# Shaping a minibinder against DnaC

A phenylalanine at the end of a β-strand is the landmark of this site on the DNA replication protein DnaC, from an uncultured Blautia species.

Target sequence: MVYDTAGHIFAQFEQQKFTREEEADDHVERVLNCDLLILDDLGSEMTTSFVQSALYQIVNTRQMERRSTIISTNLTPGELARRYTPQIASRIEGEYTLLPFAGEDIRKLKKERARGN

Starting 72-residue binder: SSRSRSRPPLAALVYNPDGNSAAVRALLEVAASLADDPEEALRALAEVSEEKQRDGLSEAEVRERIRRRLLQ

Computed backbone of the complex, before any changes:
Amino acid sequence: MVYDTAGHIFAQFEQQKFTREEEADDHVERVLNCDLLILDDLGSEMTTSFVQSALYQIVNTRQMERRSTIISTNLTPGELARRYTPQIASRIEGEYTLLPFAGEDIRKLKKERARGN
Amino acid sequence: SSRSRSRPPLAALVYNPDGNSAAVRALLEVAASLADDPEEALRALAEVSEEKQRDGLSEAEVRERIRRRLLQ
């Protein structure tokens, strides 16, 4: 199992490409091949064509190998398509179950703070 | 696991437009605690998400339900 932030995962994929450090190689291999990946906080990093390629590789490889993946994000499906490409968003939309954890709690908390501040 | 009308998802997108909250982190920690059974991890994640939506749970209530699952 790998439980890590999107930003750190993408940094390790970038390190593997440019520095060839053994730790980066081991982390990338675990991200691609572990039984369960939890990729946390997708959308918090700067999006580059490299990040798009790394995300596509992760999603595609794990789907082909039938490995379980959980992605957490604050991006809507439309924002995912714009930020990471329609191809990645289409793959996620077709293969992933969307579990909405909407911000109704924030609106509820705002009302409670206004009353009992 | 037993076959049902639909299989547990192979993959899930946990979506929270208001950022990465303590409740989302607690939800992911439940999934991580079940890493030896990824299907059960995804099922547990889906169940807590459904409970939150159905019952209108606050972040504190989500954390408490997650805490109870971890203690079982």

All structures and binding effects described here were computed, and none was measured in a laboratory.

That phenylalanine is target F101. At the start, binder residues 11–16 formed a strand hydrogen-bonded to target T69–T73 on one side and T97–F101 on the other, with three binder helices adding side-chain contacts. Each trial mutated the working design, the best binder so far, and was compared with it.

## Trial 1: P38→V and E59→K

Binder P38 rested against target D35 and L36, while E59 had no lasting contact. Think of this pair as a predicted downgrade to binding. The binder docked differently, with V38 on target F101 and K59 still free. Proline may have helped shape helix 2.

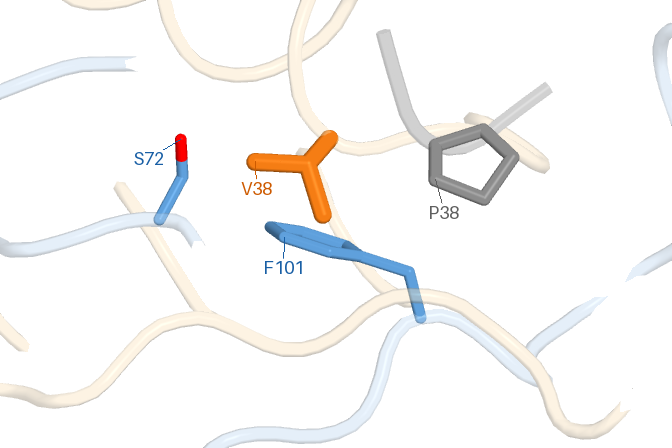
P38→V near target S72 and F101, with the old binder overlaid on the new pose (old side chain gray, new orange, target residues blue). Only one of the repeated predictions is pictured each time, with dashes for its possible hydrogen bonds; the text follows the consensus of the predictions, so the two can differ.

## Trial 2: A12→H

Binder A12 made backbone hydrogen bonds to target T69 and I71 and touched L99. With histidine swapped in, the modelled binder ended up far weaker. The pose shifted, and H12 met target I70 and F101 and bonded to the L99 backbone instead. The ring was probably too bulky for the original strand pairing.

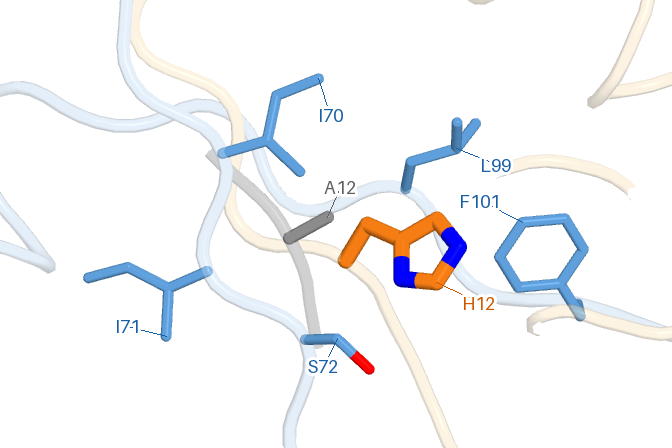
A12→H near target I70, I71, L99 and F101, with the old binder overlaid.

## Trial 3: L13→V and K52→R

Binder L13 lay among target I71, T73, Y96 and L98, and K52 leaned on F101. The pair was worth a look because it impaired predicted binding. In a shifted pose, V13 kept its backbone bonds but touched only target I92 and Y96, while R52 made no steady contact. Either loss could have mattered.

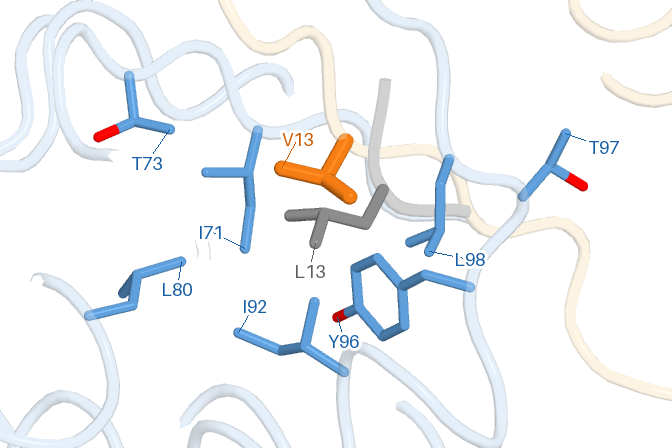
L13→V among target I71, T73, I92, Y96 and L98.

## Trial 4: L10→K and G19→Q

Binder L10 lay against target R66 and R67 and bonded to the T69 backbone; G19 grazed N74. These mutations amounted to a computed downgrade. In a different pose, K10 formed a salt bridge with target D41, and Q19 found no partner. A positive charge may have been unwelcome beside the arginines.

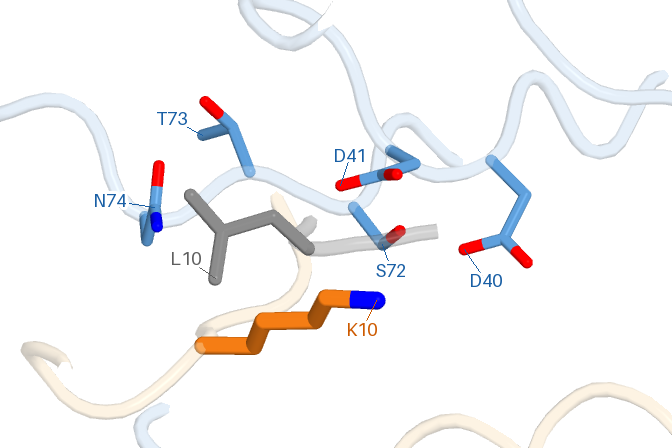
L10→K near target D40, D41 and T73, with the old binder overlaid.

## Trial 5: P17→M and A41→M

Binder P17 touched target A102, and A41 only brushed L36. With both methionines in, the binder came out stronger in the prediction, and this became the working design. M17 hardly reached target A102, but M41 settled against I38 and I70. Covering those hydrophobic side chains plausibly helped, although neither mutation was tested alone.

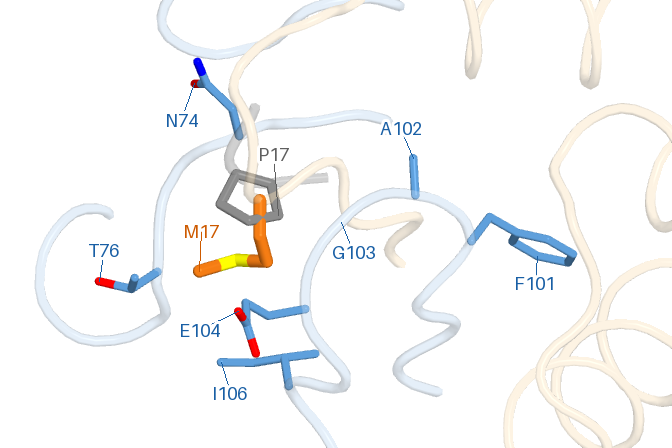
P17→M near target F101, A102 and I106.

## Trial 6: E29→P and K52→R

Binder E29 touched target Y3, and K52 touched F101. Together, the mutations severely impaired predicted binding. P29 still met target Y3, but R52 again lost its contact, and binder L10 left the target arginines. Proline lacks a backbone NH and may also have disrupted helix 1.

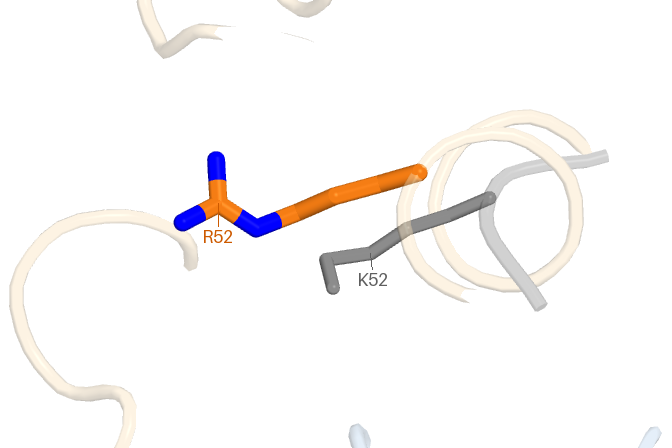
K52→R with the old binder overlaid and no target residue close enough to draw.

## Trial 7: L42→Y and E50→D

Binder L42 sat on target I70, while E50 had no regular partner. Think of these as a step down in modelled binding. Y42 traded target I70 for a hydrogen bond to T97, and D50 stayed free. The polar contact may have been poor compensation for hydrophobic packing, and aspartate also suits helices less well than glutamate.

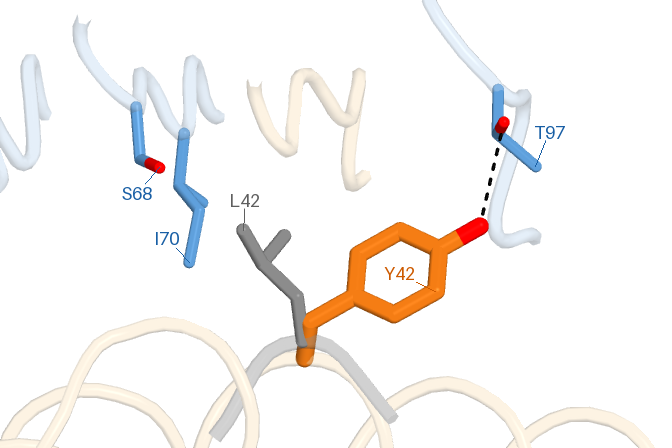
L42→Y near target S68, I70 and T97.

## Trial 8: L13→A and L28→V

Binder L13 now filled a pocket of target I71, T73, I92, Y96 and L98, and L28 touched Y3. Shortening both left a much weaker predicted binder. A13 retained its backbone bonds, but its side chain reached only target Y96, whereas V28 kept Y3 and added I38. The emptied pocket was the likelier cause.

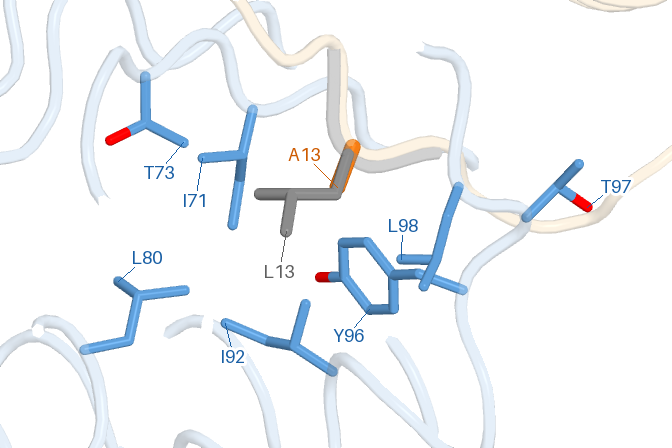
L13→A among target I71, T73, I92, Y96 and L98.

## Trial 9: M41→Y and S49→M

Binder M41 covered target I38 and I70; S49 touched L99 and F101 and hydrogen-bonded to the P100 backbone. This pair deserved attention for sharply reducing computed binding. The pose shifted, Y41 merely skimmed target L109, and M49 kept only F101. Losing both hydrophobic packing and serine's hydrogen bond probably contributed.

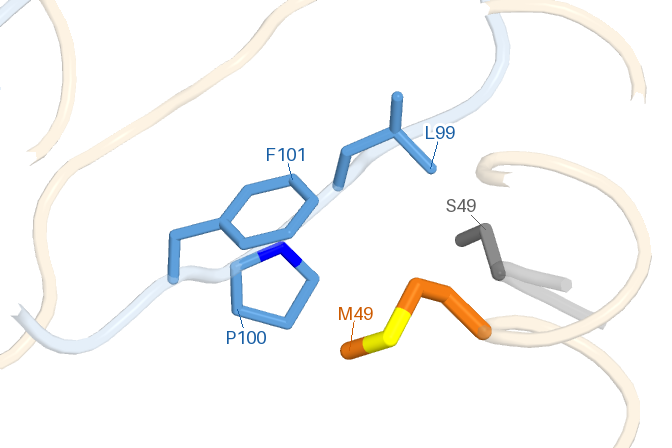
S49→M near target L99, P100 and F101, with the old binder overlaid.

## Trial 10: A11→I

Binder A11 fitted against target T69 and Y96 and bonded to the T97 backbone. Isoleucine proved a major downgrade in the prediction. The binder could not be placed reliably, so no new contacts could be read. A branched side chain probably lacked room here.

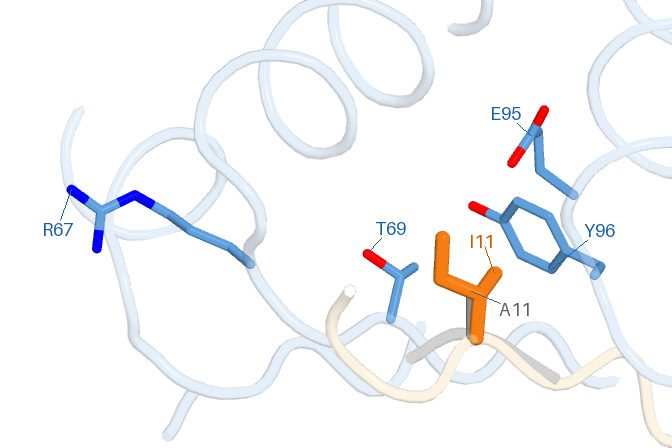
A11→I near target R67, T69, E95 and Y96.

## Trial 11: L10→R and E59→V

Binder L10 touched target R66, R67 and S68, while E59 remained unengaged. With these swaps, the binder was expected to be weaker. R10 kept its backbone bond to target T69 but brought positive charge close to R66, suggesting repulsion. V59 only grazed target F101, and binder L28 and E29 lost Y3.

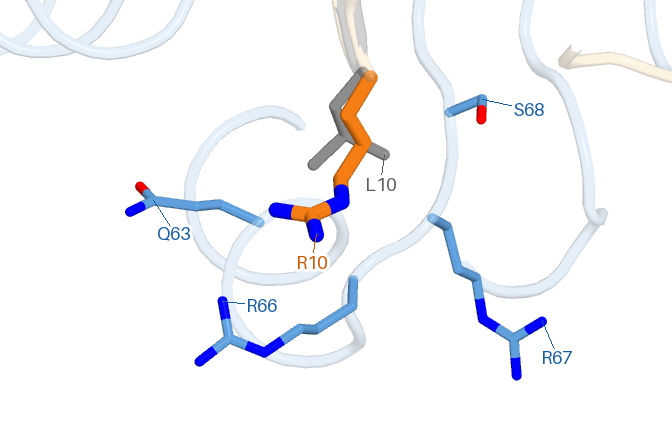
L10→R near target Q63, R66, R67 and S68.

## Trial 12: L10→M and V14→H

Binder L10 lay along target R66–S68; V14 bonded to the I71 and T73 backbones and touched S72 and F101. The combination greatly impaired modelled binding. In a different pose, M10 had left the arginines and H14 occupied the pocket of target I92, Y96 and L98. Histidine may have upset the strand pairing, but methionine's uncharged replacement of leucine could also have contributed.

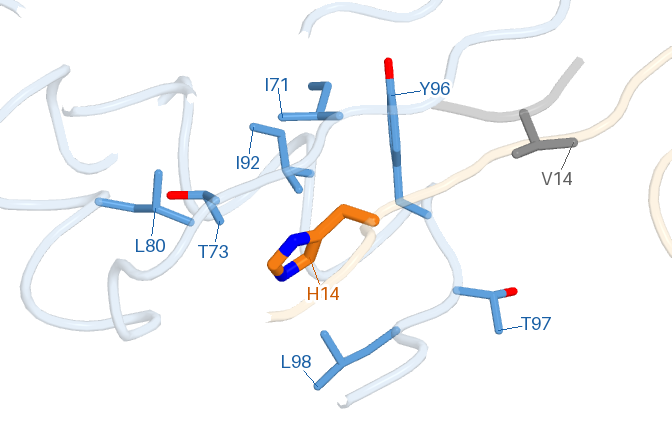
V14→H near target I92, Y96 and L98, with the old binder overlaid.

## Trial 13: S21→T and L27→I

Binder S21 hydrogen-bonded to target D41, and L27 touched F101. Think of this pair as a predicted upgrade; it was carried into the working design. T21 rested against target D41 and hydrogen-bonded to N74, while I27 stayed on F101. Both kept their chemical character, so a better fit of the β-branched shapes was plausible, though their contributions were not separated.

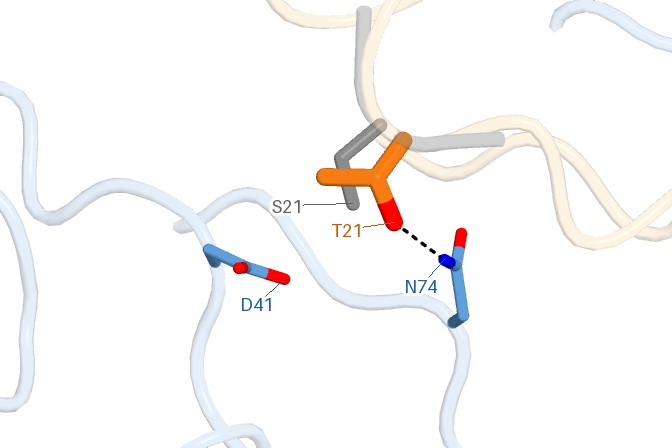
S21→T beside target D41 and N74.

## Trial 14: L13→V and V14→F

Binder L13 occupied its pocket, and V14 touched target S72, L99 and F101. Changing both gave a weaker binder in the model. The backbone bonds survived and F14 added target I70, but V13 lost T73 and binder M41 lost I38. Valine may have underfilled the pocket, or phenylalanine may have crowded its neighbors.

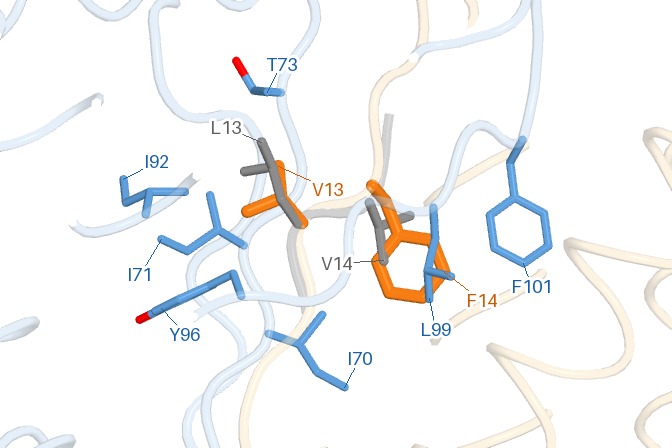
L13→V and V14→F among target I70, I71, T73, Y96, L99 and F101.

## Trial 15: P38→Y and Q53→V

Binder P38 met target D35 and L36, and Q53 lay on P100. The pair was notable for a large drop in predicted binding. Y38 reached target L36, S68 and I70 but left D35, V53 scarcely touched P100, and binder L13 lost Y96. As in trial 1, removing proline may have unsettled helix 2, though neither trial isolated it.

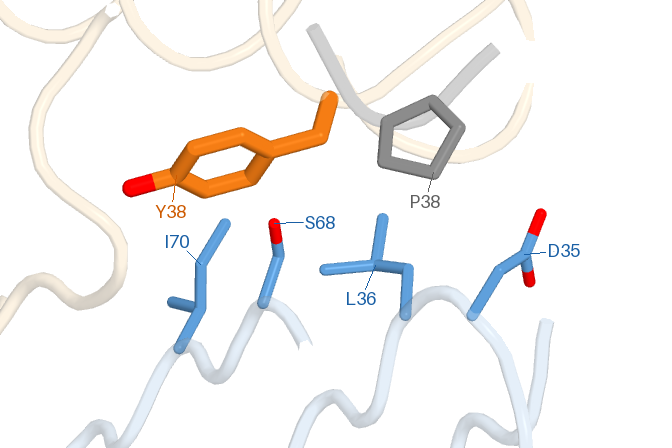
P38→Y near target D35, L36, S68 and I70.

## Trial 16: K52→F

Binder K52 lay against target F101 and A102. Phenylalanine counted as an upgrade to computed binding and joined the working design. F52 kept both contacts and added target P100. Binder M17 also gained a backbone bond to target F101, and Y15 gained N74 and L75. A ring probably suited this nonpolar patch better than charged lysine or arginine.

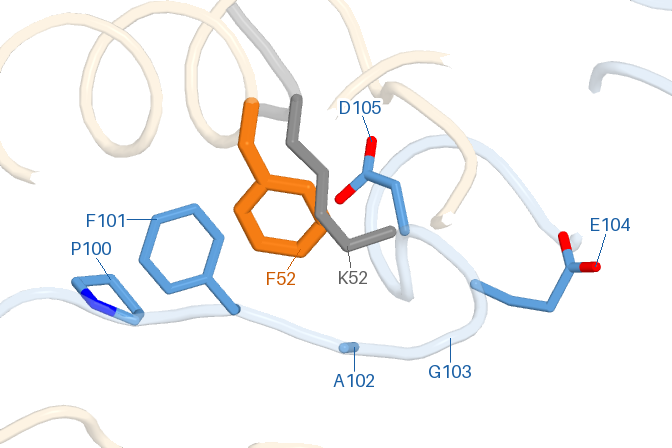
K52→F beside target P100, F101 and A102.

## Trial 17: V48→Y and V62→F

Binder V48 brushed target F101, and V62 rested on it. With two aromatics swapped in, the predicted binder ended up far weaker. Neither new ring held a target contact. They may have been too large for the space around F101, disturbing the binder's helices.

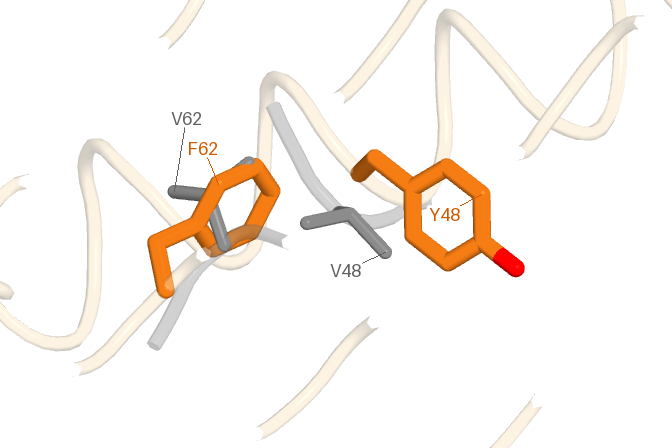
V62→F and V48→Y with the old binder overlaid and no target residue close enough to draw.

## Trial 18: E29→R

Binder E29 touched target Y3. The charge reversal was informative because it left predicted binding about the same, and it was not kept. R29 also touched target Y3, suggesting that charge mattered little here and that trial 6 reflected proline's backbone effects, K52→R, or both.

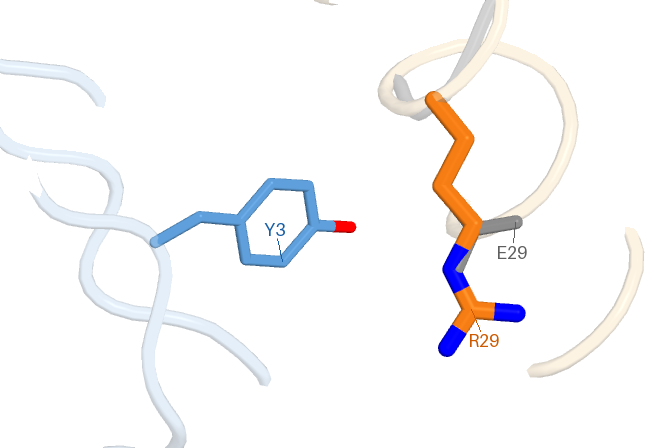
E29→R beside target Y3.

## What this target wants from a binder

The best design, from trial 16, combined P17→M, S21→T, L27→I, A41→M and K52→F. Its interface was modelled with confidence, and it was predicted to bind far better than the start.

Final sequence: SSRSRSRPPLAALVYNMDGNTAAVRAILEVAASLADDPEEMLRALAEVSEEFQRDGLSEAEVRERIRRRLLQ

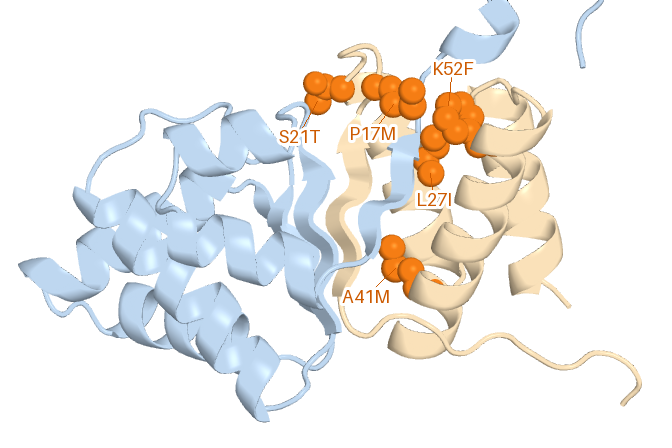
The final complex, with the target pale blue, the binder pale orange and side chains that differ from the start as orange spheres.

The predictions favored a binder strand paired with both target strands, with small side chains at 11 and 12, leucine at 13 filling the pocket by target I92, Y96 and L98, and compact valine at 14. Most other preferences came from paired mutations and were less certain than those at 11, 12 and 52.

Around target F101, the favored arrangement was phenylalanine at binder 52, aliphatic residues at 27 and 62, methionine at 17, and serine at 49 bonding to the target P100 backbone. Binder M41 and L42 supplied hydrophobic cover for target I70, with P38 against D35 and L36. Threonine was retained at binder 21, and position 29 accepted either charge.

The predictions argued against bulk at binder 11, 12 and 14, shorter side chains at 13, positive charge at 10 beside target R66, and arginine at 52. They also disfavored removing P38, placing proline at 29, and introducing aromatic rings at 41, 42, 48 or 62.